# Editing a minibinder against a bacterial gamma carbonic anhydrase family protein

The target was a gamma carbonic anhydrase family protein from bacteria.

Target sequence: MKLETGNNGSIIAYKGIYPKIHPSVFLCEGVRIIGDVEIGEDSSIWYNTVIRGDVNYIRIGKRVNVQDMTMIHVTHDTCPTILEDNVSIGHLAAIHGCTLKKGCLIGIGAKVLDGAVVGEECLVAAGAVVRENFTVPPRVLIAGVPGKIIRDLTPEEIKRVTDTTTNYMKYVSEYRKGLEDAAKM

Starting minibinder: SINYDSLSKETQDKFVQRVTEIGAEQQRKHGGLAWNLVALEAMKILDEGGSAEEAKKAVDEYLDSLQ

The predicted pose of the binder on its target:
């Protein structure tokens, strides 16, 4: 096992504040979690994601998946970041100073900016930009740059949101088994 | 003996903080996958009434044996 040089490790204190990470949380290699960050039960943080709660706090609920190469940050004094339970964050997302209500799915490469509130079970389309201070009602599709409410979600799309969180919990279980098997060798 | 699920939210938060500190040290020593190997075990030891020192020793020994 080769140790990294310089700033080693994935869980980093800032001004004496360590993250609070539920032990059931799965942390992929390359993640960085800094400072005033809380992550709830059965959540997963995927490869090379950065969650930096240095100048404000970050609160991540239960059964959240934050997919590969996502950035989560905050704005000093004014904009913490809050991800409620069952939120899914697609790959390469930028989540900055906003609130994602229960069950949202944030598409690949989407950006959600300071003061935005994305309502329960919304779908933010891939590549969309949710502007600062935009409050989005529940169960709608948001798409484009700038992001606009396109329509209500269909039952199939709501199922897709629910299936995503469940699928990621299943994937974590499979990854854990592989890791545990390899460690026993 | 501590049963995590029966604890108040405040006490649960302190428990999680202790496990996080143990896990962060192990990640720094052994690399990025250490958390996934040991965080649940550290929680289990604490939940069974073990001390933070006992949990740390056990997980240190396990990870050292993998090298």
């Amino acid at each position: 096992m080769k140790l990294e040089t310089g700033n080693n490790g994935s869980i980093i204190a800032y001004k004496g504040i360590y993250p609070k990470i539920h032990p059931s949380v799965f942390l992929c290699e390359g993640v960085r979690i800094i400072g005033d960050v809380e992550i709830g039960e059965d959540s997963s943080i995927w490869y090379n994601t950065v969650i930096r709660g240095d100048v404000n706090y970050i609160r991540i609920g239960k059964r959240v998946n934050v997919q590969d190469m996502t950035m989560i940050h905050v704005t000093h004094d004014t904009c913490p970041t809050i991800l409620e339970d069952n939120v899914s964050i697609g790959h390469l997302a930028a989540i900055h100073g906003c609130t994602l209500k229960k069950g949202c799915l944030i598409g690949i490469g989407a950006k959600v900016l300071d003061g935005a509130v994305v309502g329960e079970e919304c779908l933010v389309a891939a590549g969309a930009v949710v502007r600062e201070n935009f409050t989005v009602p529940p169960r709608v599709l948001i798409a484009g740059v700038p992001g606009k409410i396109i329509r209500d979600l269909t039952p199939e799309e709501i199922k897709r949101v629910t299936d995503t969180t469940t699928n990621y919990m299943k994937y974590v279980s499979e990854y854990r088994k592989g890791l545990e098997d390899a460690a026993k060798m | 003996s501590i049963n995590y699920d029966s604890l108040s939210k405040e006490t649960q938060d302190k428990f999680v903080q202790r496990v996080t500190e143990i896990g962060a040290e192990q990640q720094r020593k052994h690399g990025g996958l250490a958390w996934n190997l040991v965080a649940l075990e550290a929680m289990k030891i604490l939940d069974e009434g073990g001390s933070a020192e006992e949990a740390k020793k056990a997980v240190d020994e396990y990870l050292d044996s993998l090298q």

All structures and binding effects described here were computed, and none was measured.

## Step 1: L40D

Binder L40, in helix 3, lay against target P23 and S24. With aspartate there, the design finished about level in the prediction, and the starting sequence remained the incumbent.

D40 formed a salt bridge with target R176 but gave up the leucine's packing. Elsewhere some packing was gained, while hydrogen bonds from binder Q27, W35 and N36 to target S10, V25 and R176, respectively, disappeared. The gains and losses may have cancelled.

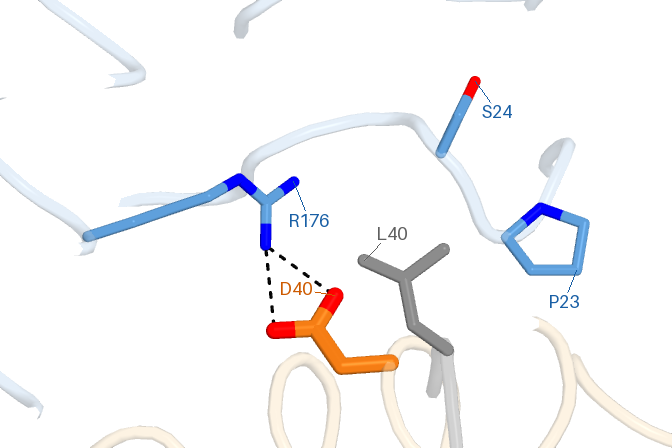
L40D beside target P23, S24 and R176, with the old side chain in gray, the new one in orange and target residues in blue. The close-ups each come from a single predicted structure, whose polar contacts are dashed; the text goes by what most predictions agree on, which may be fewer bonds.

## Step 2: V16Y and Q17R

In binder helix 2, V16 rested on target K20, I21 and H22, and its neighbour Q17 also touched K20. The double edit underperformed in silico and was dropped.

The variant could not be placed reliably on the target. Tyrosine may have crowded the valine's site, or arginine may have been repelled by target K20, but the effects were not separated.

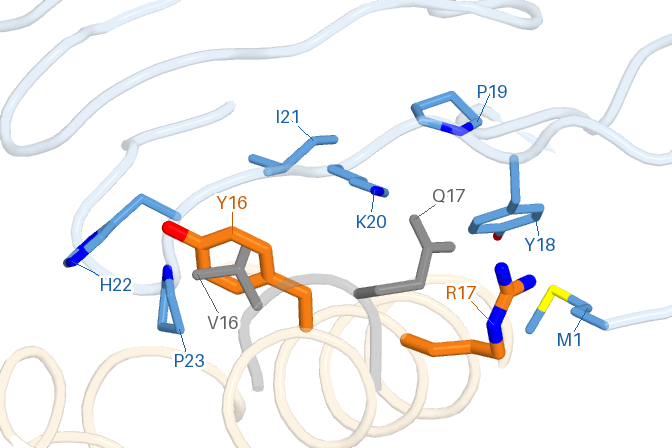
V16Y and Q17R with target M1 and the stretch from Y18 to P23.

## Step 3: V16H and L40S

These edits put polar side chains at binder V16, which met target K20 through H22, and binder L40, which met target P23 and S24. The pair came out behind in the prediction, leaving the incumbent unchanged.

No dependable binding geometry emerged. Losing hydrophobic contact on two helices at once was a plausible cause, although neither edit could be blamed individually.

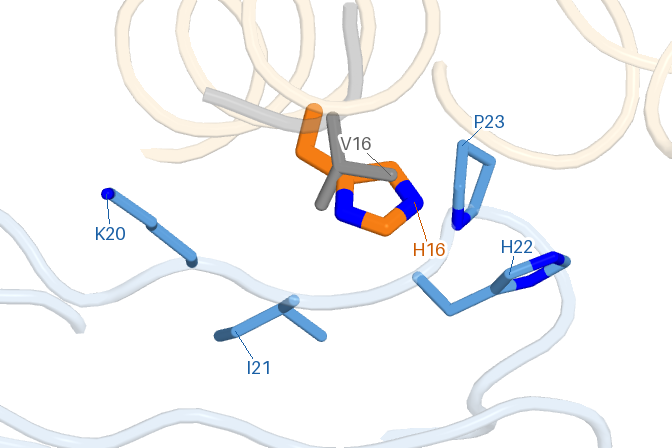
V16H with target K20, I21, H22 and P23.

## Step 4: L33Y and A39G

In binder helix 3, L33 only grazed target E29 and L179, while A39 sat against target P23. Together the edits outperformed the incumbent in silico, and both were carried forward.

Y33 packed against target F26 and L179, whereas G39 hardly reached P23. That proline gained contact with binder F15 and lost it with W35, and hydrogen bonds from binder Q27 to target S10 and from the N36 backbone to target R176 were lost. The aromatic ring may have covered the hydrophobic patch more fully, and glycine may have let the helix settle differently, but the credit belonged to the pair.

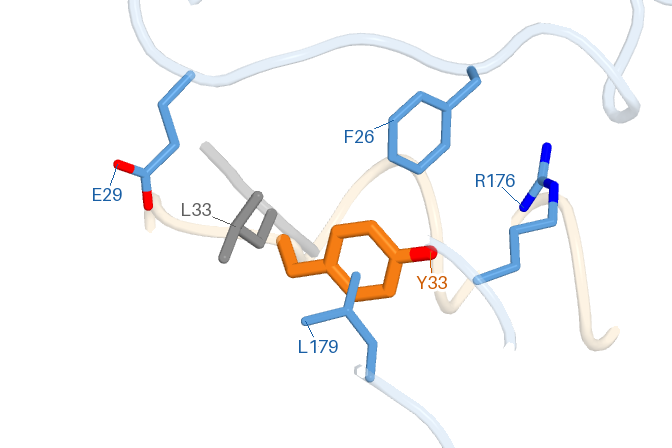
L33Y with target F26, E29, R176 and L179.

## Step 5: Y33V

Valine replaced binder Y33, which spanned target F26 and L179. The prediction put this variant behind the incumbent, so tyrosine stayed.

V33 still touched L179 but no longer reached F26, and new packing between binder Q27 and target S10 did not compensate. This suggested that the reach of the ring mattered.

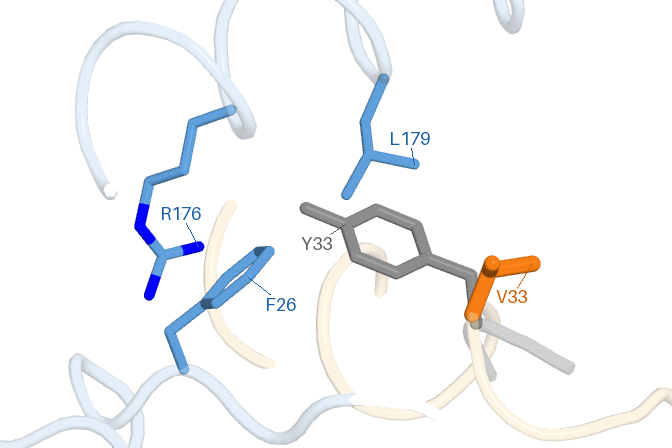
Y33V with target F26, R176 and L179.

## Step 6: A24K

Binder A24, in helix 2, held its methyl group against target I11. Lysine at this position underperformed by a wide margin in silico and was discarded.

The modelled complex was too uncertain for contacts to be read. A long, charged side chain probably could not fit where alanine sat close to a hydrophobic surface.

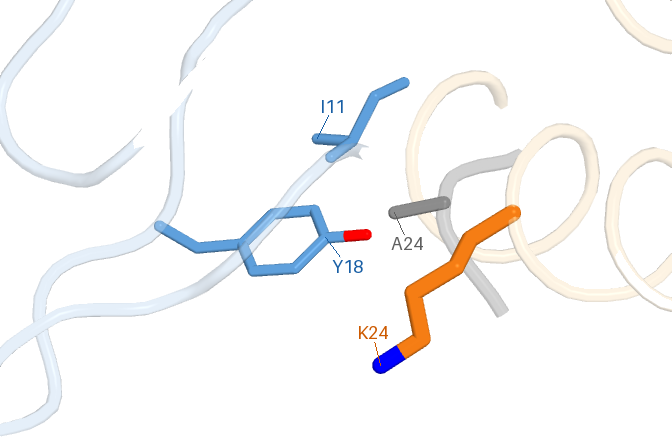
A24K with target I11 and Y18.

## Step 7: N36D

Binder N36, in helix 3, touched target F26 and hydrogen-bonded to the backbone of target L27. Its replacement by aspartate came out behind in the prediction and was not kept.

D36 retained the F26 contact and formed a salt bridge with target R176, but the L27 bond was gone. Asparagine's amide can donate a hydrogen bond and a carboxylate cannot, so the new ion pair may have come at the cost of a more useful interaction.

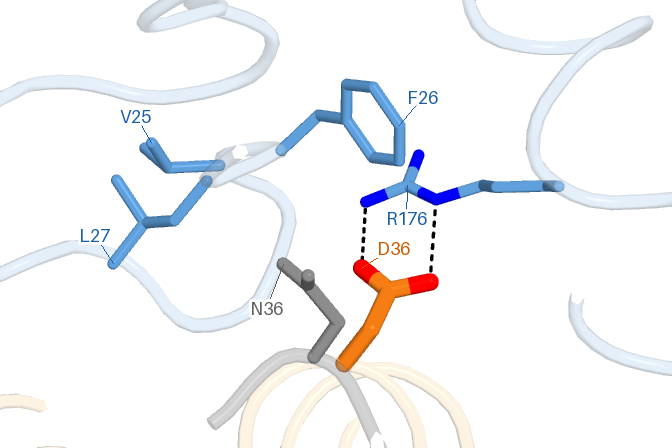
N36D with target V25, F26, L27 and R176.

## Step 8: N36S

Serine was next substituted for binder N36, the partner of target F26 and the L27 backbone. It underperformed in silico, and asparagine remained.

S36 preserved both interactions, so the L27 bond alone could not explain the preference for asparagine. Binder W35 lost its hydrogen bond to the target V25 backbone, although it gained packing with target P23, as did binder Y33 with target Y47. The shorter side chain may have required a shift that disturbed its neighbour.

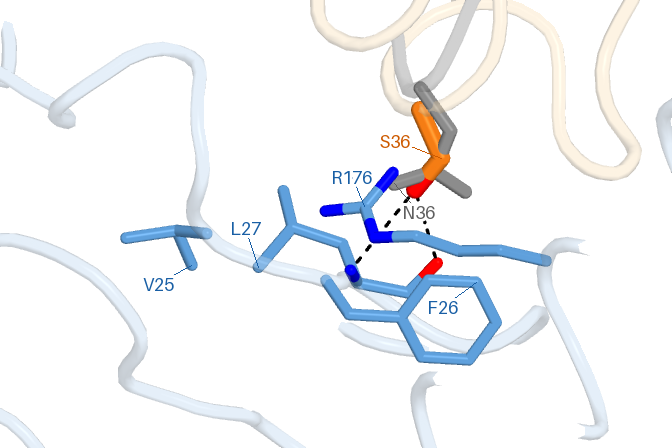
N36S with target V25, F26, L27 and R176.

## Step 9: L40V and M43F

In helix 3 of the incumbent, L40 now lay against target E180, and M43 covered target H22 and P23. The combined edits fell far behind in the prediction, and neither was retained.

No trustworthy pose was obtained. A rigid phenyl ring might have fitted less well than flexible methionine, and valine is less favorable in helices than leucine, but either explanation remained conjecture.

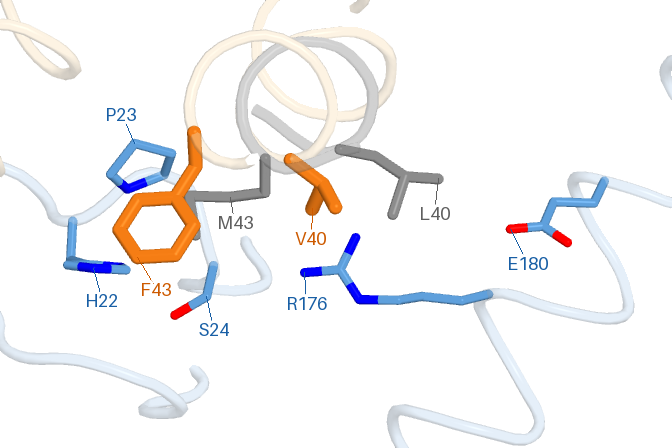
M43F and L40V, laid onto the earlier design's pose, with target H22, P23, S24, R176 and E180.

## Step 10: G39S

Binder G39, which only brushed target P23, was changed to serine. The variant underperformed the incumbent in silico, so glycine was kept.

S39 packed against P23 and hydrogen-bonded to its backbone, and binder R28 gained a hydrogen bond to target Y18. These added contacts did not explain the result. Possibly the gap was too tight to hold a hydroxyl group comfortably.

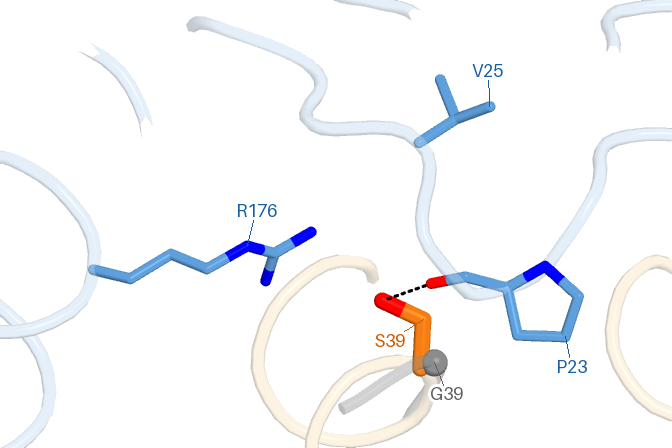
G39S with target P23, V25 and R176.

## Step 11: N36Y

Tyrosine took the place of binder N36, beside target F26 and the L27 backbone. This edit came out far behind in the prediction and was set aside.

Y36 lost both original interactions, instead lying against target R176 and L179 and hydrogen-bonding to E180. Binder Q17 and Q27 gained contacts with target K20 and S10, respectively. The ring was probably too large for the asparagine's site, and its alternative partners seemed a poor exchange.

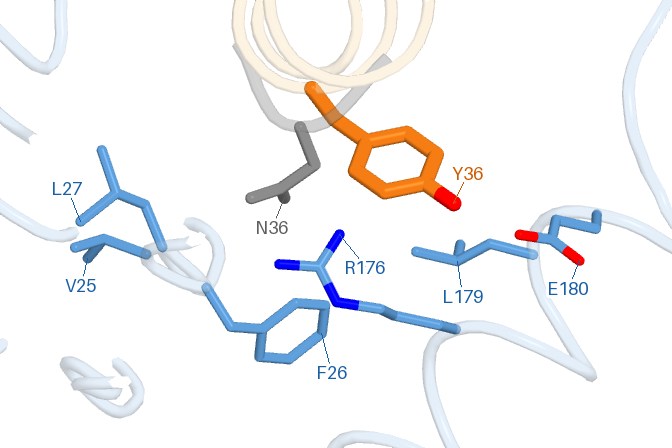
N36Y with target V25, F26, L27, R176, L179 and E180.

## Step 12: A24L and Y33Q

This step enlarged binder A24, next to target I11, and removed the ring of binder Y33 from target F26 and L179. In silico the pair underperformed heavily, and the incumbent stood.

The binder's placement was unresolved. Crowding at position 24 and lost aromatic packing at 33 would each have agreed with earlier steps, but their shares were unknown.

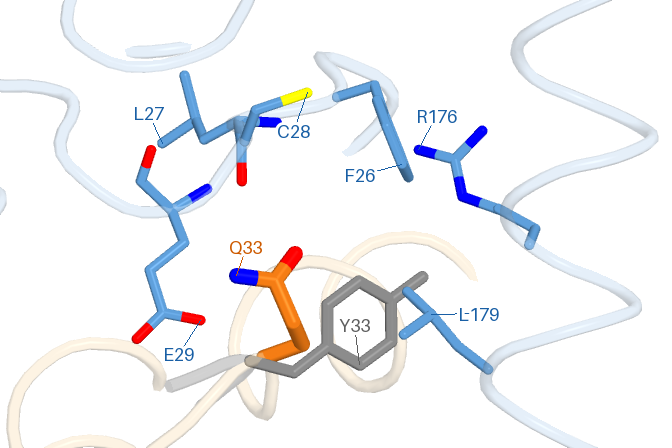
Y33Q with target F26, L27, C28, E29, R176 and L179.

## Step 13: A24E

Glutamate replaced binder A24 at its contact with target I11. The design landed far behind in the prediction, and alanine stayed.

Again there was no reliable pose. Because both charges had fared badly here, as had the pair containing leucine, excess size was the simplest shared explanation, with burial of charge perhaps adding to it.

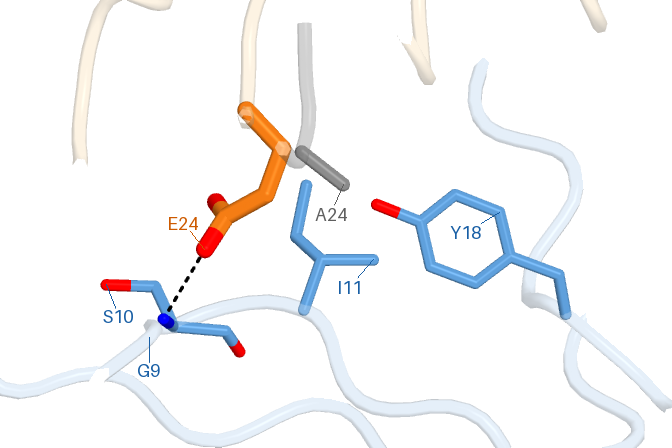
A24E with target G9, S10, I11 and Y18.

## Step 14: L7W

Binder L7 lay in a loop and had no consistent contact with the target. With tryptophan there, the design came out ahead in the prediction and became the incumbent.

W7 made no lasting target contact either, and the only gain was binder Q17 touching target K20. The contacts offered little explanation, though the larger ring may have steadied the binder's own fold.

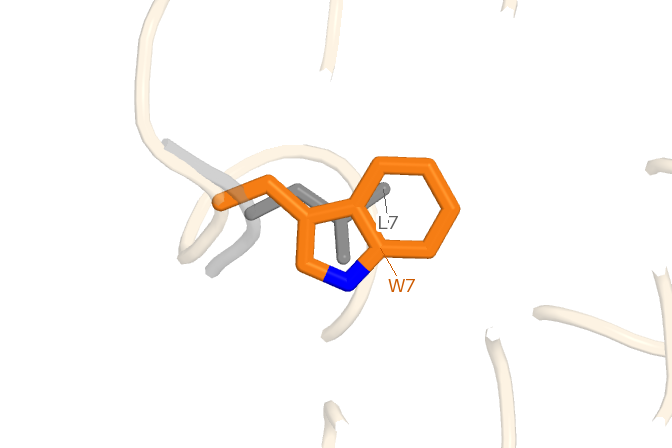
L7W, with no target residue near enough to be drawn.

## Step 15: L40D

The edit from step 1 was repeated on the current incumbent, in which binder L40 only skimmed target P23, R176 and E180. This time it outperformed the incumbent in silico and was kept.

D40 packed against target R176 and formed a salt bridge with it, with no losses elsewhere. The same ion pair had earlier come with lost packing and hydrogen bonds. Here the leucine appeared to contribute little, which probably made the exchange worthwhile.

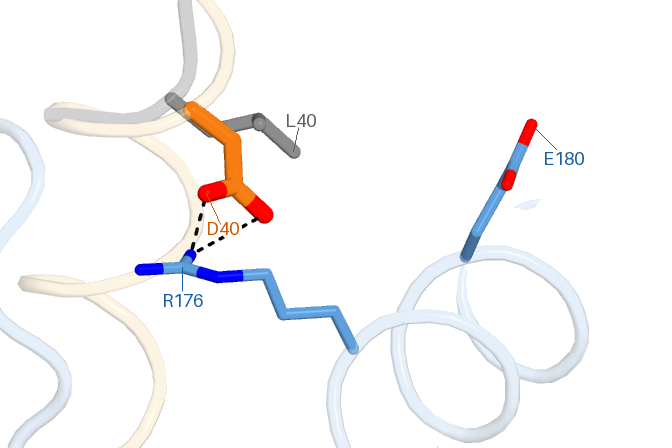
L40D with target R176 and E180.

## The resulting design

The best design carried L7W, L33Y, A39G and L40D. It came out far ahead of the start in the prediction, with a confidently modelled interface.

Final sequence: SINYDSWSKETQDKFVQRVTEIGAEQQRKHGGYAWNLVGDEAMKILDEGGSAEEAKKAVDEYLDSLQ

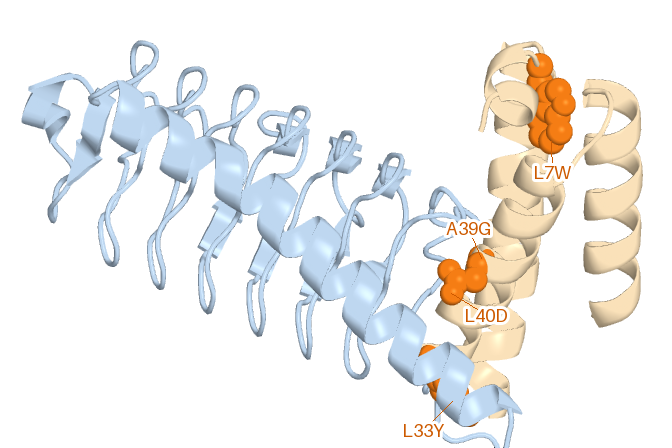
The whole final complex, with the target in pale blue, the binder in pale orange and side chains that differ from the start as orange spheres.

## What the predictions favored

The modelled interface centred on the target loop from Y18 to L27. From binder helix 2, F15, V16 and V19 supplied hydrophobic packing along target K20 to P23, while T20 and Q27 hydrogen-bonded to target I21 and S10, respectively. From helix 3, W35 lay among target I11, I21, P23 and L27 and bonded to the V25 backbone, and M43 covered target H22 to S24. None of these binder residues was edited alone, so their importance was inferred mainly from structure.

The predictions favored small binder residues at close approaches, with alanine at 24 and glycine over serine at 39. They preferred asparagine at 36, facing the target L27 backbone, and tyrosine over valine at 33, although in the final model that ring retained only its packing with target L179. Aspartate at 40, paired with target R176, helped in a background where leucine made little contact, and tryptophan at 7 helped from outside the interface.

They disfavored long or charged side chains at 24, trading the asparagine at 36 for contacts with target R176, and the paired edits that replaced V16 or M43. Added hydrogen bonds and salt bridges did not by themselves improve predicted binding, and their value seemed to depend on what they displaced.